# Mutating a minibinder against a bacterial four-helix bundle protein

How does a binder grip a surface where greasy side chains lie among charged ones? This site on a bacterial four-helix bundle protein mixes isoleucine and leucine with lysine, arginine and a few acids. Covering nonpolar groups is generally favorable, but taking water away from a charge is costly unless a partner replaces it.

Target sequence: MKIEKFEDLISWQESRKLNKSIYELTNSFILKDRDLSQQIRRASVSVMANIAEGFMRFGFKERKQFYTMSRSSLSELKSHFYIVLDLKLINQSDFDLIIQQIDIVGKLLSGMIRSIARYH

Starting minibinder, 94 residues: SLEATIEQYTEEIEDVAKKVKSEEAKEKLKEAKENAEKAKKVLDAGERNQDLMSGEEKQKVYLKIVLILVKILDLLDEADELEEEYEAEEEEAQ

Folding the sequences together gives this model.
């Protein structure tokens, strides 16, 4: 069975759920720190977008490049949440939950990059 | 789709298993294959029962499968690390 559109990618589906969680979570502190909230949202949108763009590329090198860019945005996002935690803008429980979602997307992205390197 | 991803991971596990030499890496790949089979069983059961399931129950089945997929990817990474260690030890022994 062949994946024909980016909406079928589990990594994209999980990045969409992550993005929804991030917008909901940043709503709770955006008035306290607008710049950080916007950087977090931008990074989260980039994760989703780069997966979709990578899937639509004909060349596997270009596809891998976009997935790598998505993984980089995800790392930026994770780093920002340590700042959010240190500033006490969210509690430890919410931090642990969002990090778990981030790590799931990251593993799925690395799996796609691994697959390209192994078979193409 | 979940089915396509499970099939892709199953193929990757089988291809890696043909290439690794260390028994430790082979054991990780056996565990990965068992997890792929588990994911397929959970998917098939969910599909057979989907008309009887709430949206929340469907989401729980989906998440269960995603976590199994992540476990498979972890096991593949561990197998690679074990095989790299094996190859380094073989080179040192020569």
């Amino acid at each position: 069975m062949k994946i024909e559109k980016f909406e079928d990618l589990i990594s994209w589906q999980e990045s969409r759920k992550l993005n929804k969680s991030i917008y909901e979570l940043t709503n709770s502190f955006i008035l306290k720190d607008r710049d950080l909230s916007q950087q977090i949202r931008r990074a989260s949108v980039s994760v989703m977008a780069n997966i979709a763009e990578g899937f639509m590329r004909f060349g596997f090198k270009e596809r891998k490049q976009f997935y790598t860019m998505s993984r980089s945005s995800l790392s930026e996002l994770k780093s920002h949440f340590y700042i959010v935690l240190d500033l006490k803008l969210i509690n430890q429980s919410d931090f642990d939950l969002i990090i778990q979602q981030i790590d799931i997307v990251g593993k799925l992205l690395s799996g796609m990059i691994r697959s390209i390197a192994r078979y193409h | 789709s979940l089915e396509a991803t499970i099939e892709q991971y199953t193929e990757e596990i089988e291809d890696v298993a043909k290439k690794v030499k260390s028994e430790e890496a082979k054991e990780k790949l056996k565990e990965a294959k068992e997890n792929a089979e588990k994911a397929k069983k959970v998917l098939d059961a969910g599909e057979r029962n989907q008309d009887l399931m709430s949206g929340e129950e469907k989401q729980k089945v989906y998440l269960k499968i995603v976590l199994i997929l992540v476990k498979i990817l972890d096991l593949l990474d561990e197998a690679d690390e074990l095989e790299e260690e094996y190859e380094a030890e073989e080179e040192e022994a020569q």

The binder presents its helices 1 and 3 to the target. They span a nonpolar patch at target I104, L108 and G111, basic residues K107, R114 and R118, and a neighboring stretch that includes I10, Q13 and E14.

Every structure and outcome here is a computer's prediction, and none comes from an experiment. Each mutant is compared with its parent, the best design up to that point.

## E12A

Binder E12, on helix 1, forms salt bridges with target R114 and R118 and also lies against R118.

The alanine mutant comes out far behind in the prediction and is dropped. It cannot be placed reliably on the target, so there are no new contacts to read. The likely problem is that alanine offers neither charge nor hydrogen bonding to a basic, polar region.

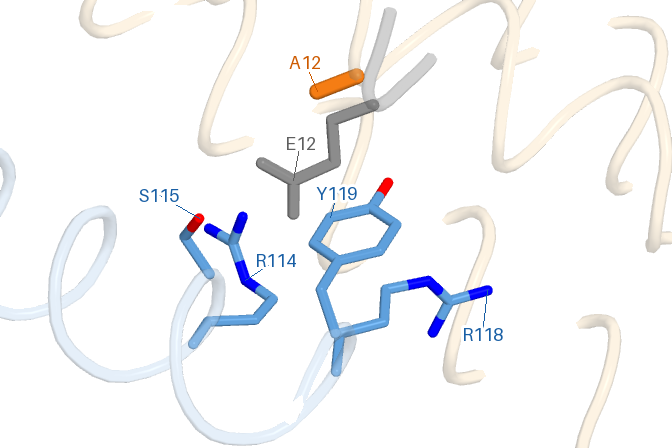
E12A near target R114, S115, R118 and Y119, with the old side chain in gray, the new one in orange and target residues in blue. In every panel, a dashed line is a polar contact in that particular model; the text follows the consensus of the predictions, so the two can differ.

## L73F

On helix 3, binder L73 nestles against target K107, L108 and G111.

Phenylalanine puts the design far behind the parent, with no trustworthy binding geometry. Glycine has no side chain and lets a partner approach closely. Leucine probably fits the space at G111, while a larger, rigid ring may hold the helices apart.

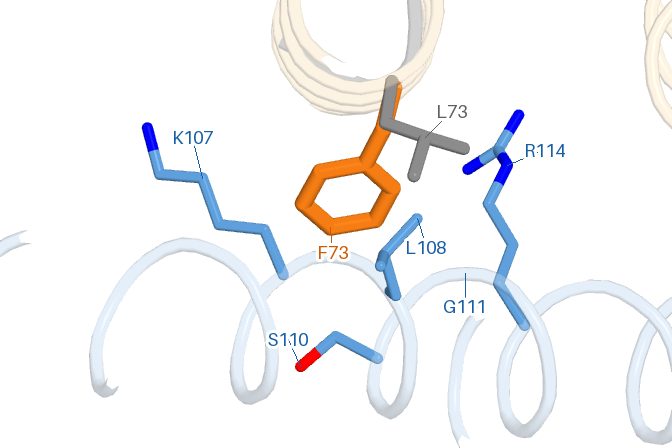
L73F beside target K107, L108, S110, G111 and R114.

## E7V

Binder E7 sits on helix 1 and only grazes M1, at the target's N terminus.

In the prediction, mutant and parent come out about level. Valine finds no lasting partner on the target, and the glutamate apparently contributes little to begin with. The parent keeps E7.

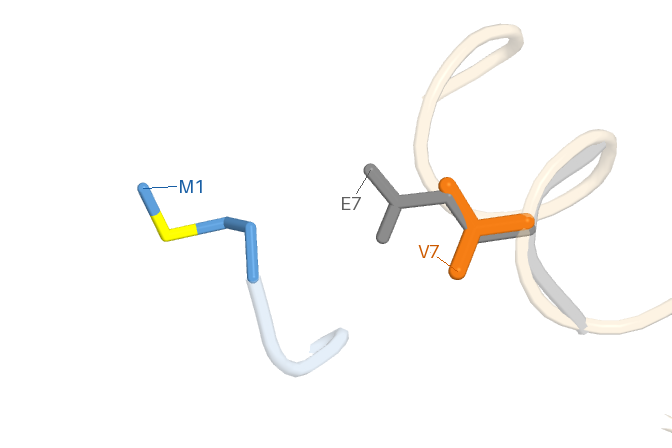
E7V shown with target M1.

## L73D

This mutation puts a short, acidic side chain in place of the binder leucine that meets target K107, L108 and G111.

The mutant falls far behind, and its position on the target is uncertain. Although K107 is nearby, aspartate would probably have to bury its charge against a nonpolar surface. Together with L73F, this suggests that both shape and hydrophobicity matter here. Leucine stays.

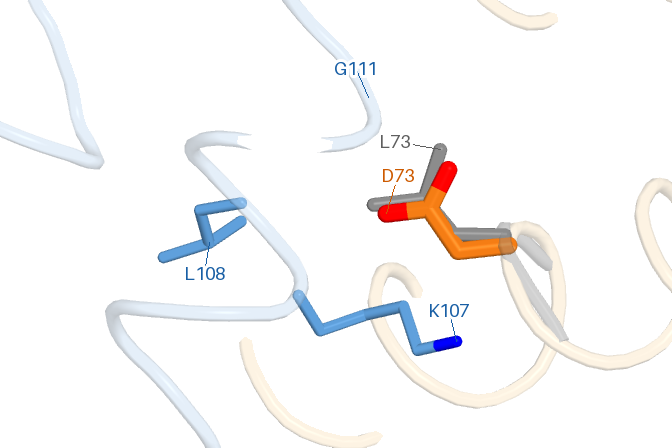
L73D overlaid on the parent's pose, with target K107, L108 and G111.

## E3D

Near the start of helix 1, binder E3 rests against target M1. Aspartate has the same charge and is one methylene shorter.

The prediction hardly moves, and E3 is retained. D3 only brushes M1, which suggests that close contact with this terminal loop is worth little.

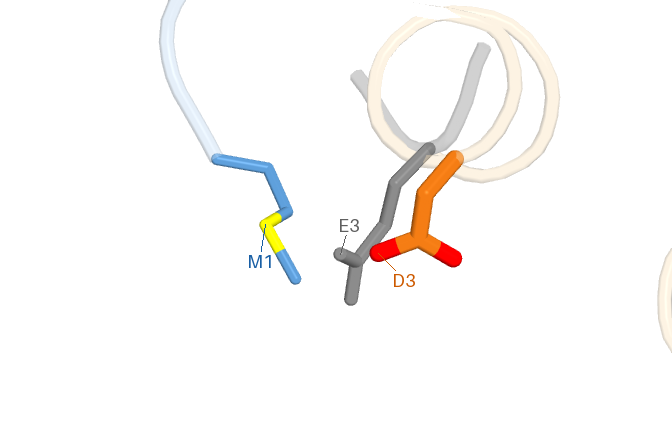
E3D next to target M1.

## Y9I

Binder Y9, on helix 1, makes only glancing contact with target L108.

With isoleucine, the design comes out behind and is set aside. I9 has no persistent target contact. Elsewhere, binder A4 now meets target K2, while binder V66 loses touch with target E14. These distant changes hint that tyrosine helps position the binder's helices, a role its direct contact would not reveal.

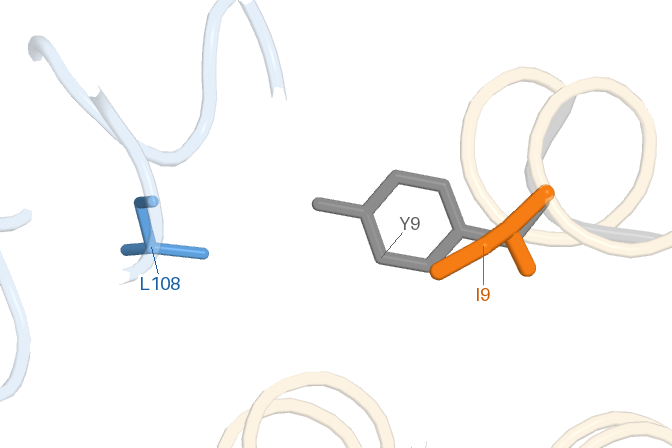
Y9I alongside target L108.

## D74V

Binder D74, on helix 3, forms a salt bridge with target K107.

The valine mutant lands behind the parent, so D74 stays. V74 merely skims the lysine, and such faint nonpolar contact probably cannot repay the loss of the charge pair.

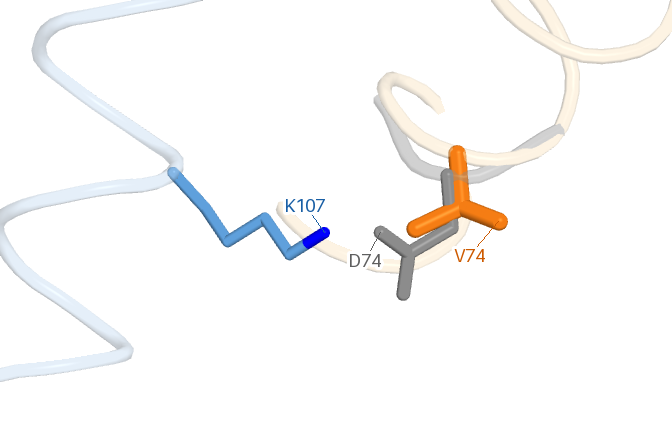
D74V and target K107.

## L76Q

Binder L76, further along helix 3, leans against target R114.

Glutamine leaves the design roughly even with the parent and is not adopted. Q76 still lies against R114. Meanwhile, binder E12 gains a hydrogen bond to target S115 but loses its salt bridge to R114 and its packing against R118. The gains and losses may simply cancel.

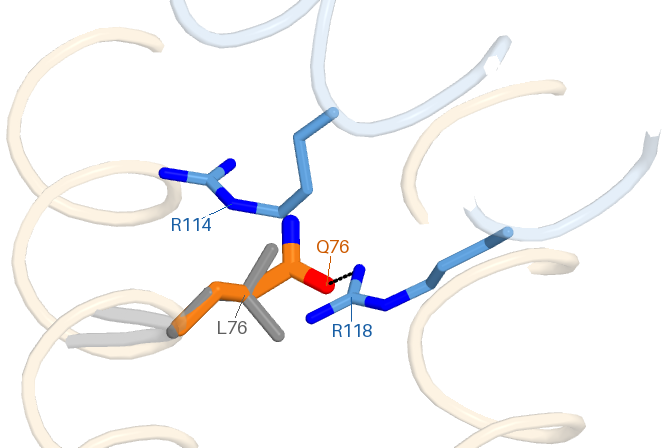
L76Q with target R114 and R118.

## Y62R

From helix 3, binder Y62 hydrogen-bonds to target Q13 and E14.

Arginine comes out ahead in the prediction, and this mutant becomes the parent. R62 preserves the hydrogen bond to Q13 and forms a salt bridge with E14. It also brings its positive charge close to target K17, but the attraction to E14 appears to outweigh that repulsion.

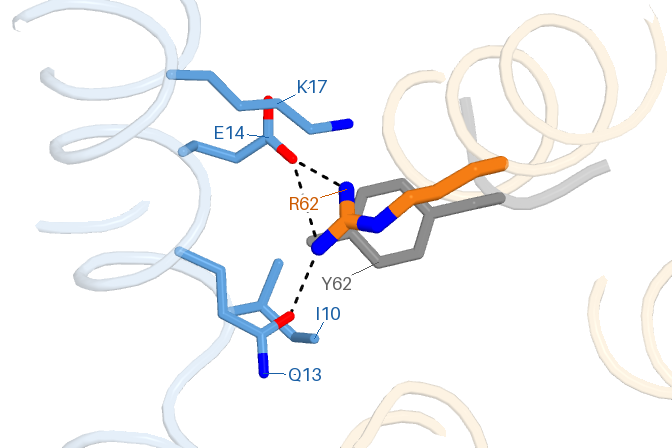
Y62R among target I10, Q13, E14 and K17.

## V70T

In the parent, which now carries R62, V70 on helix 3 touches target K107. Threonine has nearly the same shape, with a hydroxyl replacing a methyl.

The two designs finish about level, and V70 remains. T70 contacts target I104 as well as K107. A small, branched shape may count for more here than being strictly nonpolar.

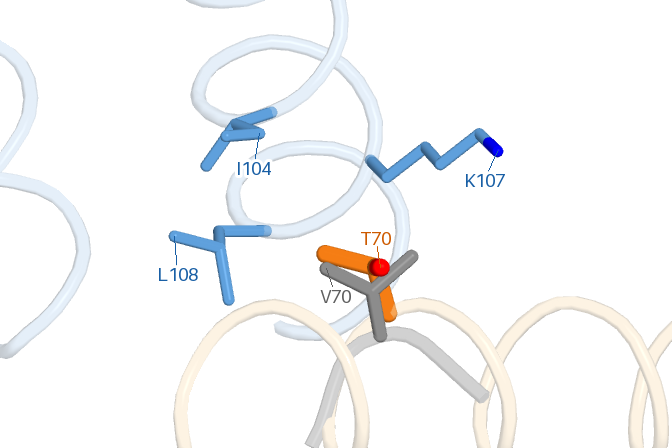
V70T near target I104, K107 and L108.

## V66R

Binder V66 lies against target E14, one helical turn from binder R62.

This mutant ends up far behind, without a dependable bound arrangement, and is discarded. An adjacent acid does not guarantee a useful salt bridge. E14 already pairs with R62, and another long, positive side chain may crowd the interface or repel that arginine.

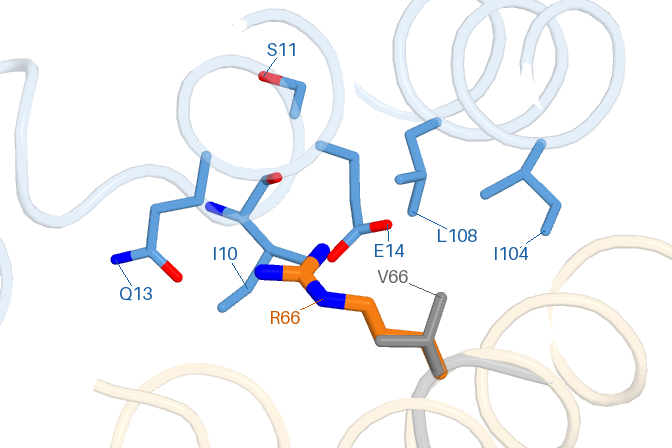
V66R overlaid on the parent's pose, with target I10, S11, Q13, E14, I104 and L108.

## L76M

Binder L76 rests against target R114. Methionine is also nonpolar, but longer and unbranched.

The prediction puts the mutant ahead, so L76M joins Y62R in the parent. M76 keeps the contact with R114. Binder E12 gains a hydrogen bond to target S115, while giving up its salt bridges to R114 and R118 and its packing against R118.

Glutamine at position 76 produces a similar shift in E12 without any benefit, so the contacts do not fully explain the gain. Perhaps a side chain that is both flexible and nonpolar fits better along the arginine's hydrocarbon stem.

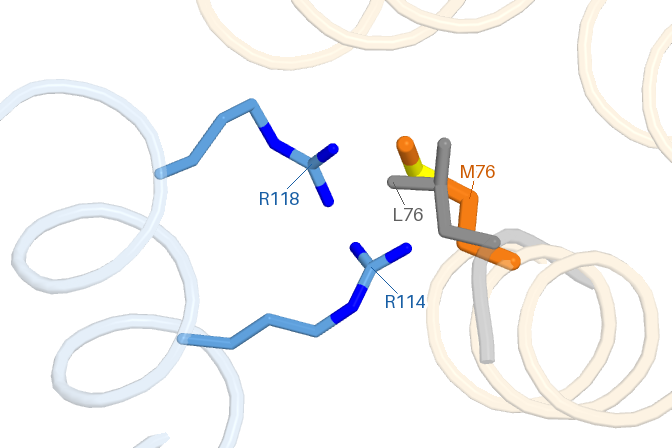
L76M beside target R114 and R118.

## D80Y

In the current parent, D80 on helix 3 makes a salt bridge with target R114.

Tyrosine sends the design far behind, and D80 is kept. The ring lies against both R114 and R118, but the salt bridge is gone, and binder L73 loses contact with target K107. Extra packing seems a poor substitute for negative charge beside these arginines.

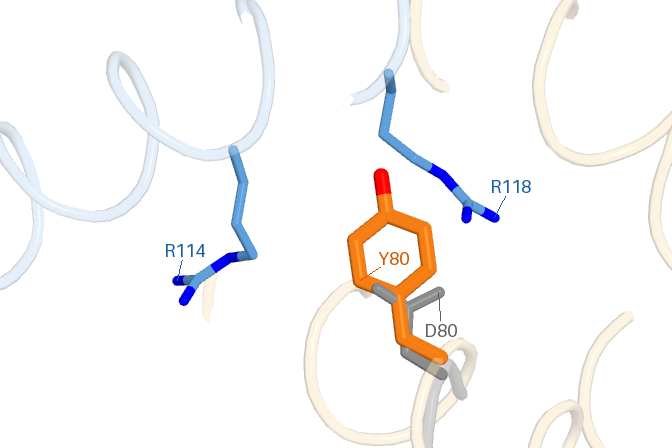
D80Y shown with target R114 and R118.

## E12K

Binder E12 now hydrogen-bonds to target S115 and sits against Y119. Lysine reverses its charge.

The mutant comes out far behind in the prediction, with no credible placement on the target, and is dropped. Even without direct salt bridges in this parent, position 12 remains near target R114 and R118, which would probably repel a lysine.

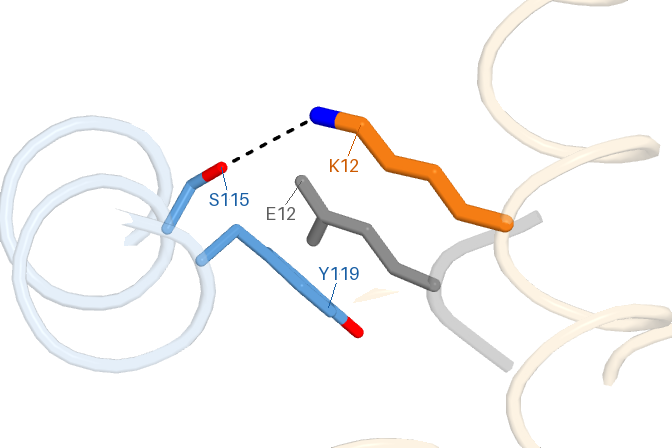
E12K near target S115 and Y119.

## L63E

Binder L63, on helix 3, has only marginal contact with target I104.

Neither design pulls ahead, and the parent is unchanged. E63 makes no consistent contact with the target, although binder E12 recovers its salt bridge to target R118. Position 63 appears peripheral enough to tolerate very different chemistry.

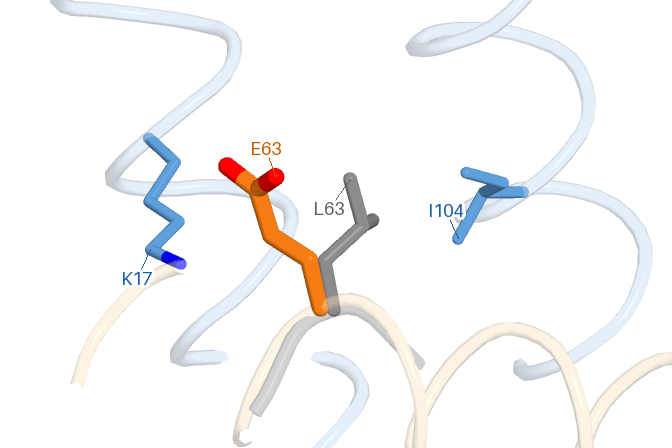
L63E with target K17 and I104.

## E12Q

Glutamine matches the size of binder E12, which contacts target S115 and Y119, but carries no charge.

The mutant trails the parent in the prediction and is not kept. Q12 retains both the hydrogen bond to S115 and the contact with Y119. On helix 3, binder D74 and D77 gain packing against target K107 and R114 respectively, and binder D80 gains a salt bridge to target R118. However, K107 loses its contact with binder L73 and its salt bridge with binder D77.

The setback is milder than with alanine or lysine, suggesting that shape and hydrogen bonding supply part of glutamate's value and that negative charge adds more.

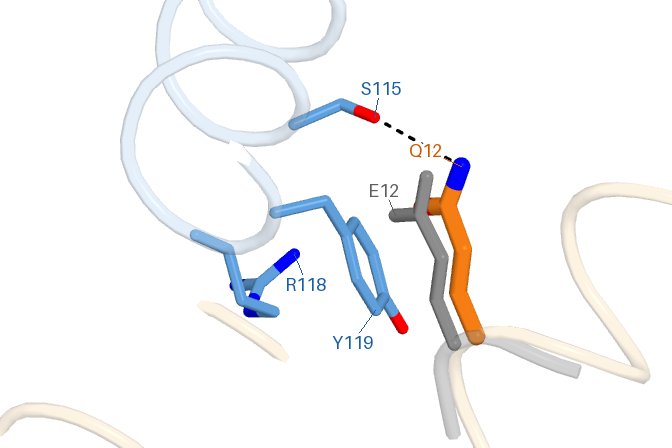
E12Q beside target S115, R118 and Y119.

## The design with Y62R and L76M

The best design overall carries Y62R and L76M. It comes out far ahead of the starting binder, and its interface is predicted with confidence.

Final sequence: SLEATIEQYTEEIEDVAKKVKSEEAKEKLKEAKENAEKAKKVLDAGERNQDLMSGEEKQKVRLKIVLILVKILDLMDEADELEEEYEAEEEEAQ

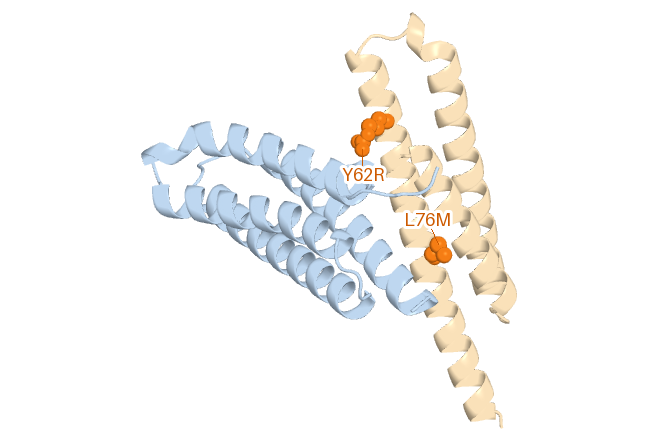
The whole final complex, with the target in pale blue, the binder in pale orange and the Y62R and L76M side chains as orange spheres.

## What this target wants from a binder

The predictions favor a compact, largely nonpolar center on helix 3. Binder L73 fits against target K107, L108 and G111, where both phenylalanine and aspartate fare very poorly. Valine is strongly preferred to arginine at binder position 66, while position 70 accepts valine or threonine.

Around that center, they favor complementary charges. Binder D74, D77 and D80 pair with the basic patch at target K107 and R114, though D77 itself is untested. Position 12 does best as glutamate, even when its direct partners are target S115 and Y119. Arginine at position 62 suits target Q13 and E14, and methionine is the best of the residues tried at 76, against target R114.

Binder positions 3, 7 and 63 tolerate the mutations tried, whereas Y9 is worth keeping despite its faint contact. The changes to avoid, according to the predictions, are adding bulk or charge at the center and neutralizing or reversing the acids that face the target's basic patch.